Interviewer: The starting design is a 91-residue minibinder with this sequence: SDSDIAAVINFLIELYREFADAEDDDDDDDDDDDAGNGGDFSPEFLAYLYFKLKAFLEANGMDDFTEDDIEFLLELFQNGFLQWLISDLSQ

Its target is a bacterial Activator of Hsp90 ATPase homologue 1/2-like C-terminal domain-containing protein: MEDRIQKQIDIAAPVARVWEALTDSRQFGEWFKVMVEGEFVAGKANRFRFSHAKYERLKFEIFIQAIEPVSYFAYTWHPYAIDPDIDYSNEPQTLVQFHLTETAEGTRLVVTESGFEKIPPGRYTDAFRMNTRGWEQQMENIRDYLVKTS

Predicted starting complex, target first:
Amino acid sequence: MEDRIQKQIDIAAPVARVWEALTDSRQFGEWFKVMVEGEFVAGKANRFRFSHAKYERLKFEIFIQAIEPVSYFAYTWHPYAIDPDIDYSNEPQTLVQFHLTETAEGTRLVVTESGFEKIPPGRYTDAFRMNTRGWEQQMENIRDYLVKTS
Amino acid sequence: SDSDIAAVINFLIELYREFADAEDDDDDDDDDDDAGNGGDFSPEFLAYLYFKLKAFLEANGMDDFTEDDIEFLLELFQNGFLQWLISDLSQ
Repeated sequence: MEDRIQKQIDIAAPVARVWEALTDSRQFGEWFKVMVEGEFVAGKANRFRFSHAKYERLKFEIFIQAIEPVSYFAYTWHPYAIDPDIDYSNEPQTLVQFHLTETAEGTRLVVTESGFEKIPPGRYTDAFRMNTRGWEQQMENIRDYLVKTS
Repeated sequence: SDSDIAAVINFLIELYREFADAEDDDDDDDDDDDAGNGGDFSPEFLAYLYFKLKAFLEANGMDDFTEDDIEFLLELFQNGFLQWLISDLSQ
């Protein structure tokens, strides 16, 4: 089904270390390549921005849905909602879910993003295609981060 | 300016649409495990984007965009962040 993104990666790090990289908002920002305002709290939102001064007006939000220690982290967002001058509040969001499983050599991390079928047709194809490539790169980024900081 | 940034982002996304459509229309789907779902951009495609973006900036007299801007925008693009501005900024 092309309305759902799923990427899987095996990381040679303990599940507690991978969990910390996902749920400590400063660490999340380090590998995700954003600046995160505040701490992740279920039921609350966090604003993301970019560190480059010329582009500081490019911002987006995530809405934390679940933090289940050492196993499951989830949020929703508007996967195309970065312009601060536009009110996206009535547009559909996608759900991003991270699942952790301990393995013999470390941790299996699975990310999924779902709900693209509700996005307006003019945005759907680009959002799905580019987020698919984006998650592939971001799975490499978190693995590299954990290798460098372990 | 914000309008110049929006024009650059829209230009990159239109180049990507053309690239992505060409890849989907290739003769076969040999890499079906990752076909259309992602993967690193090839160095050849990144170089293509770089030179097309540089030509676009020159053609439009956007002198305030430097090599640092180009590298930043391509990094955002590679990490999946730029598609979010496309439709709204280009309207």

How does the design sit?

Designer: The binder's first helix lies along target Asp126, Arg129, Met130 and Arg133. Its third helix meets target Phe50, His52, Lys54 and Tyr55, and the following loop reaches a hydrophobic patch around target Phe60. Every structure and binding outcome here is predicted rather than measured.

Interviewer: The first mutation is glycine 39 to aspartate, in a binder loop whose backbone hydrogen-bonds to target Arg133. Is the mutant expected to keep, gain or lose binding?

Designer: Likely to keep it, so the starting design stays. Asp39 finds no lasting partner, which suggests that the backbone bond is dispensable.

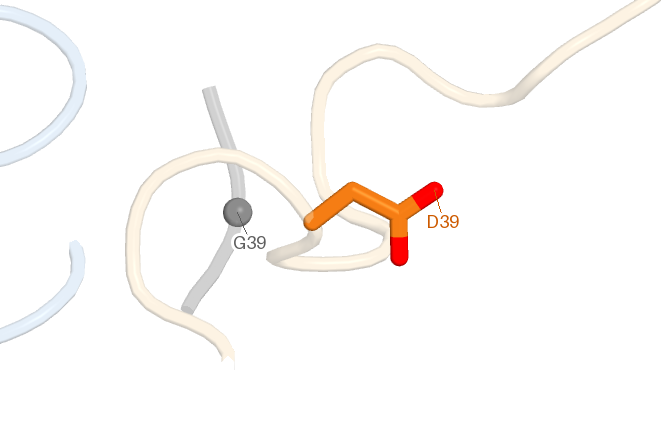
Glycine 39 to aspartate, with the old residue gray and the new orange; target residues, otherwise blue, are too distant to appear. The close-ups each come from a single predicted structure, whose polar contacts are dashed; a bond that most other predictions lack is treated as absent in the text.

Interviewer: Binder Asn79, in the third helix, hydrogen-bonds to target Asn141. Does asparagine 79 to tyrosine give the target a stronger partner?

Designer: No, a weaker one is predicted. The mutant cannot be placed reliably, so I can only infer that a bulky ring is a poor substitute for the small polar amide.

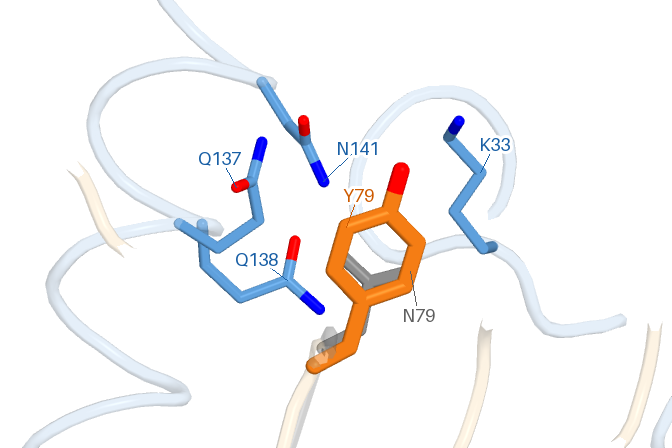
Asparagine 79 to tyrosine, with target Lys33, Gln137, Gln138 and Asn141.

Interviewer: Binder loop residue Phe81 rests against target Phe32, Val34, Phe50 and Phe60. With phenylalanine 81 to glutamate, is binding stronger or weaker?

Designer: Weaker, by prediction. No dependable pose emerges, but burying a negative charge among those hydrophobic side chains would probably be costly.

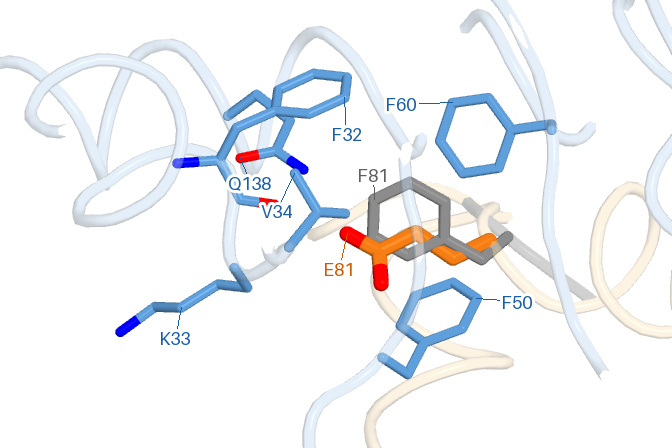
Phenylalanine 81 to glutamate, overlaid on the earlier pose with target Phe32, Val34, Phe50 and Phe60.

Interviewer: Back at the binder's backbone bond to target Arg133, should glycine 39 to tryptophan keep, gain or lose binding?

Designer: It is expected to keep it, and glycine stays. Even this large ring makes no consistent contact, so the position seems to offer little for a side chain to grip.

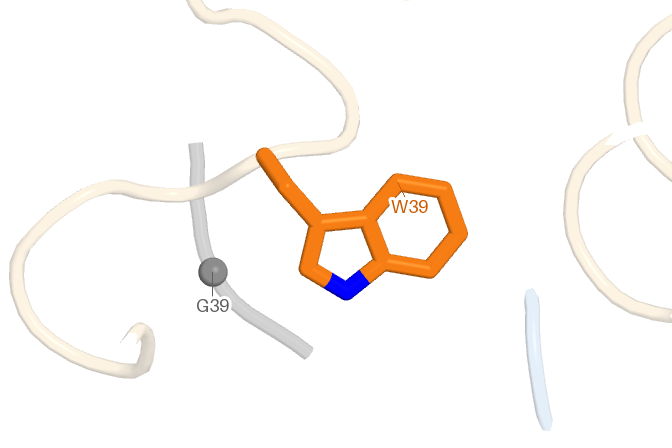
Glycine 39 to tryptophan, with no target residue near enough to show.

Interviewer: Does phenylalanine 81 to isoleucine, at the binder position touching target Phe32, Val34, Phe50 and Phe60, make a stronger partner?

Designer: Yes, a stronger one is predicted, and it becomes the best design so far. Ile81 touches target Phe50 and Phe60. Binder Asn79 now reaches target Lys33, while binder Trp84 gains target Phe32 and Asn131 and loses Tyr80. A smaller side chain that remains hydrophobic may let its neighbors settle better.

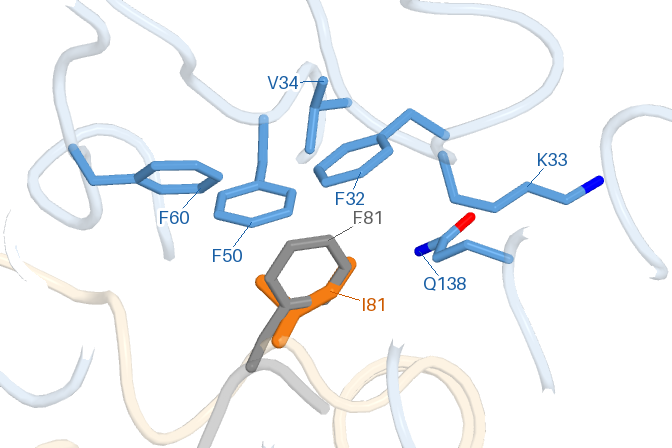
Phenylalanine 81 to isoleucine, with target Phe32, Val34, Phe50 and Phe60.

Interviewer: Ala20, in the binder's first helix, sits against target Arg129. Is binding stronger or weaker with alanine 20 to methionine?

Designer: Neither; it is modelled as about equal, so alanine stays. Met20 touches target Arg129 and Met130 and has a backbone hydrogen bond to that arginine, while binder Tyr16 loses its own bond there. The changes may cancel.

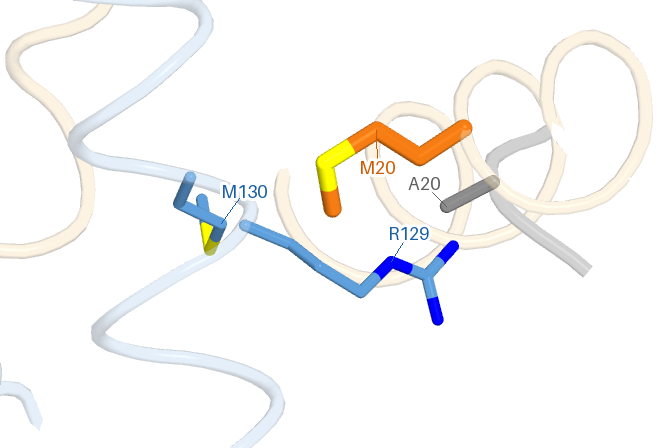
Alanine 20 to methionine, with target Arg129 and Met130.

Interviewer: The next mutant pairs leucine 73 to tyrosine with aspartate 88 to tryptophan. Binder Leu73, in the third helix, touches target Tyr55. Binder Asp88, in the loop, has a backbone hydrogen bond to target Arg57 and a salt bridge to Lys59. Is binding kept, gained or lost?

Designer: Kept, by prediction, and neither mutation goes forward. Tyr73 touches and hydrogen-bonds to target Tyr55, and Trp88 lies against target Arg57, Leu58 and Pro84. The new packing may be offset by losing two salt bridges, Asp88's and one from binder Asp64 to target Lys54.

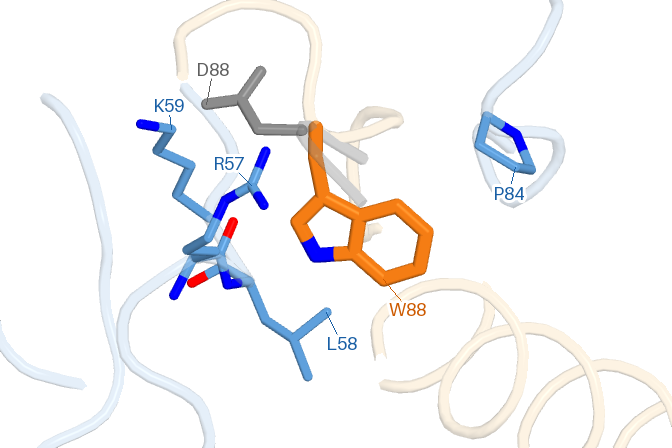
Aspartate 88 to tryptophan, with target Arg57, Leu58, Lys59 and Pro84.

Interviewer: Binder Asn79 now touches target Lys33 and hydrogen-bonds to Asn141 and, through its backbone, Gln138. Does asparagine 79 to phenylalanine make a stronger partner than the best design so far?

Designer: No, the prediction is a far weaker one, with no trustworthy pose. Both aromatic replacements fare worse, which suggests that this polar spot needs asparagine's compact size, its hydrogen bonding, or both.

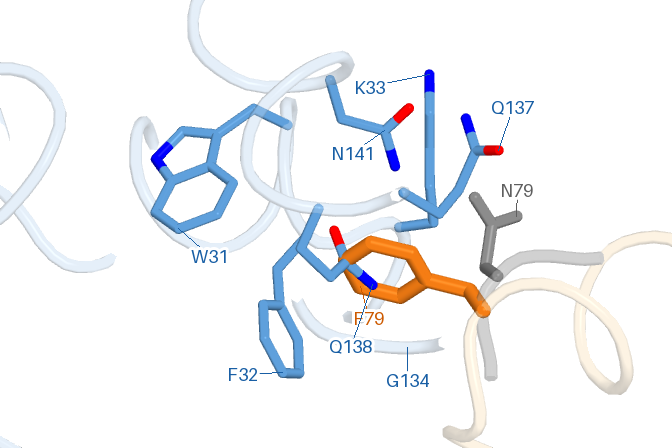
Asparagine 79 to phenylalanine, overlaid on the earlier pose with target Lys33, Gln138 and Asn141.

Interviewer: Binder loop residue Trp84 contacts target Phe32, Phe60, Trp77, Pro79 and Asn131, hydrogen-bonding to Asn131 and the Pro79 backbone. Stronger or weaker with tryptophan 84 to lysine?

Designer: Stronger, as computed, so Lys84 is carried forward with Ile81. It still lies against target Phe60, Trp77 and Pro79 and bonds to Asn131. Lysine's flexible carbon chain plausibly supplies the packing while its amine serves the polar partner. Contacts also come and go elsewhere, with binder Phe77 gaining target Met130, so the cause may not be purely local.

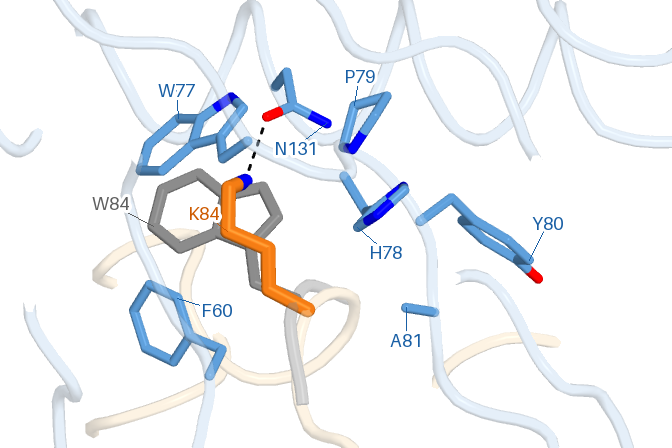
Tryptophan 84 to lysine, with target Phe60, Trp77, Pro79 and Asn131.

Interviewer: Binder Asp64, in a loop, and Asp69, in the third helix, both form salt bridges with target Lys54. Asp69 also hydrogen-bonds to target Tyr55. Should aspartate 64 to asparagine plus aspartate 69 to asparagine keep, gain or lose binding?

Designer: The mutant is expected to lose a great deal, and its placement is uncertain. Asparagine preserves the shape but removes the charge, so pairing with target Lys54 probably matters. I cannot tell which aspartate counts more.

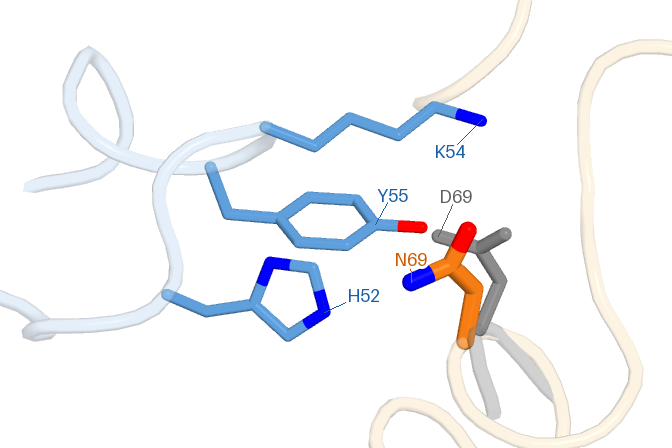
Aspartate 69 to asparagine, overlaid on the earlier pose with target His52, Lys54 and Tyr55.

Interviewer: Binder Ala20 still touches target Arg129. With Lys84 now in the binder, does alanine 20 to methionine give a stronger partner?

Designer: No, an equivalent one is predicted, and alanine remains. Met20 simply rests on the same arginine, so its extra length appears to add little.

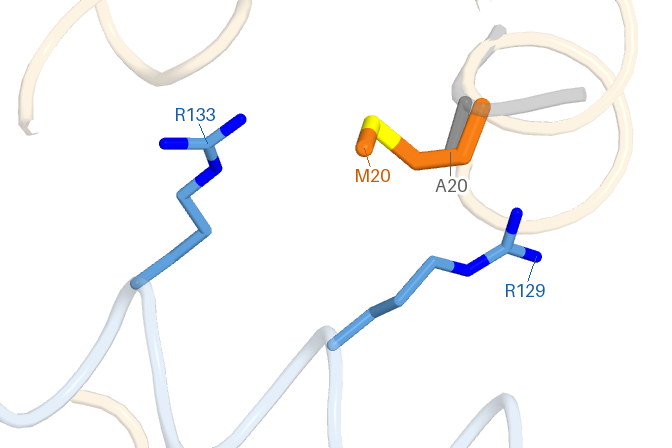
Alanine 20 to methionine, with target Arg129 and Arg133.

Interviewer: In the binder's loops, Phe41 touches target Arg133, and Leu85 touches target Phe50, Leu58 and Phe60. Is phenylalanine 41 to tyrosine with leucine 85 to methionine stronger or weaker?

Designer: Neither; predicted binding is about equal, and the pair is left behind. Both residues retain those contacts, and Met85 adds target Lys59. Side chains of similar size and character may just be doing the same jobs.

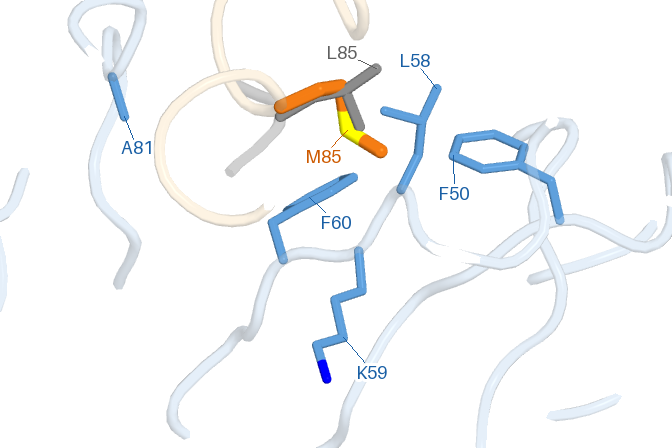
Leucine 85 to methionine, with target Phe50, Leu58, Lys59 and Phe60.

Interviewer: Starting from those same contacts, does phenylalanine 41 to isoleucine with leucine 85 to valine keep, gain or lose binding?

Designer: It is predicted to gain, and both join the best design so far. Ile41 and Val85 touch the same target residues as their predecessors. Binder Asp88 gains a salt bridge to target Arg49, and binder Arg17 settles against target Asp126, although binder Asp40 comes close to the like-charged target Glu136. Smaller branched side chains may seat the loops better, but neither mutation can be credited alone.

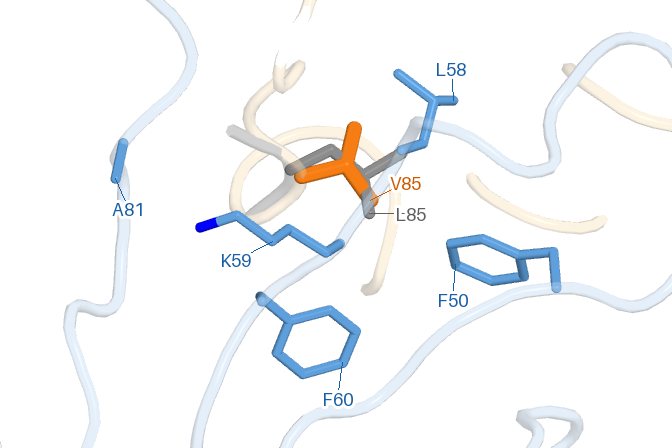
Leucine 85 to valine, with target Phe50, Leu58, Lys59 and Phe60.

Interviewer: Leu76, in the binder's third helix, leans on target Phe50. Does leucine 76 to methionine make a stronger partner?

Designer: No, a weaker one in the model, so leucine stays. Met76 still touches target Phe50, so that contact does not explain it. Binder Leu82 and Leu89 gain packing, but binder Asp88 loses its links to target Arg49 and Arg57, perhaps reflecting an unfavorable shift of the loop.

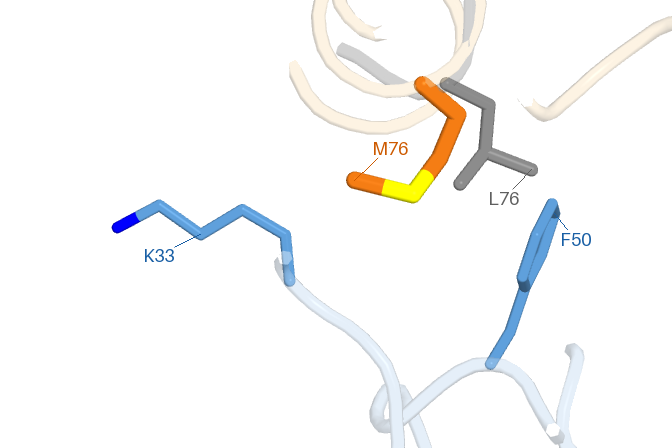
Leucine 76 to methionine, with target Lys33 and Phe50.

Interviewer: Binder Asp88 has that salt bridge to target Arg49, shares a backbone hydrogen bond with Arg57 and touches Lys59. Stronger or weaker with aspartate 88 to glutamate?

Designer: Neither; computed binding is about equal, and aspartate stays. Glu88 retains those contacts and adds a salt bridge to target Arg47. The cost of ordering a longer side chain may offset that addition.

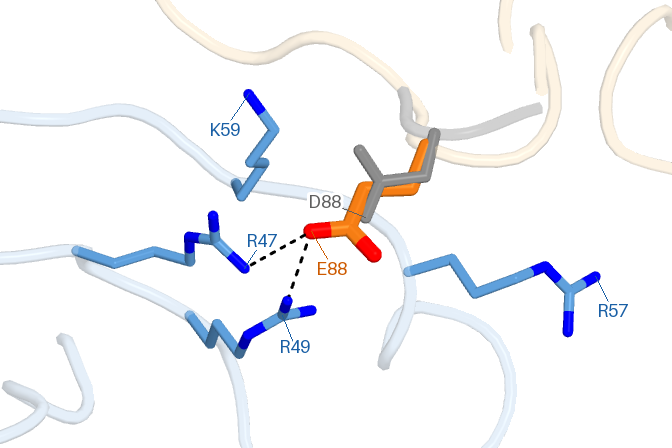
Aspartate 88 to glutamate, with target Arg47, Arg49, Arg57 and Lys59.

Interviewer: Which design is best overall?

Designer: The one combining phenylalanine 41 to isoleucine, phenylalanine 81 to isoleucine, tryptophan 84 to lysine and leucine 85 to valine. It is predicted to bind far better than the start, with a confidently modelled interface. Its sequence is: SDSDIAAVINFLIELYREFADAEDDDDDDDDDDDAGNGGDISPEFLAYLYFKLKAFLEANGMDDFTEDDIEFLLELFQNGILQKVISDLSQ

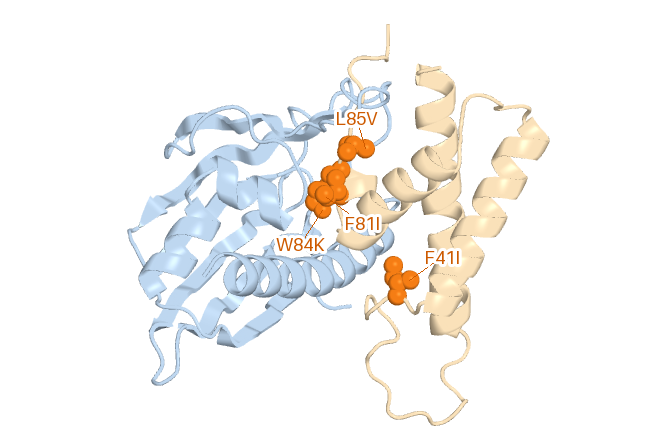
The whole final complex, with the target pale blue, the binder pale orange and the changed side chains as orange spheres.

Interviewer: What does this target want from a binder?

Designer: The predictions favor compact, branched hydrophobic residues against target Phe50 and Phe60: isoleucine at binder position 81, and valine at 85 when paired with isoleucine at 41, which meets target Arg133. They prefer leucine to methionine at binder position 76, and lysine to tryptophan at 84, where it both packs and bonds to target Asn131.

Around that core, they favor keeping binder Asn79 beside target Asn141, and negative charge from binder Asp64 and Asp69 beside target Lys54. They argue against glutamate at binder position 81, aromatic rings at 79 and neutralizing both of those aspartates. The mutations at binder positions 20, 39, 73 and 88 bring no clear predicted benefit, even where they add contacts.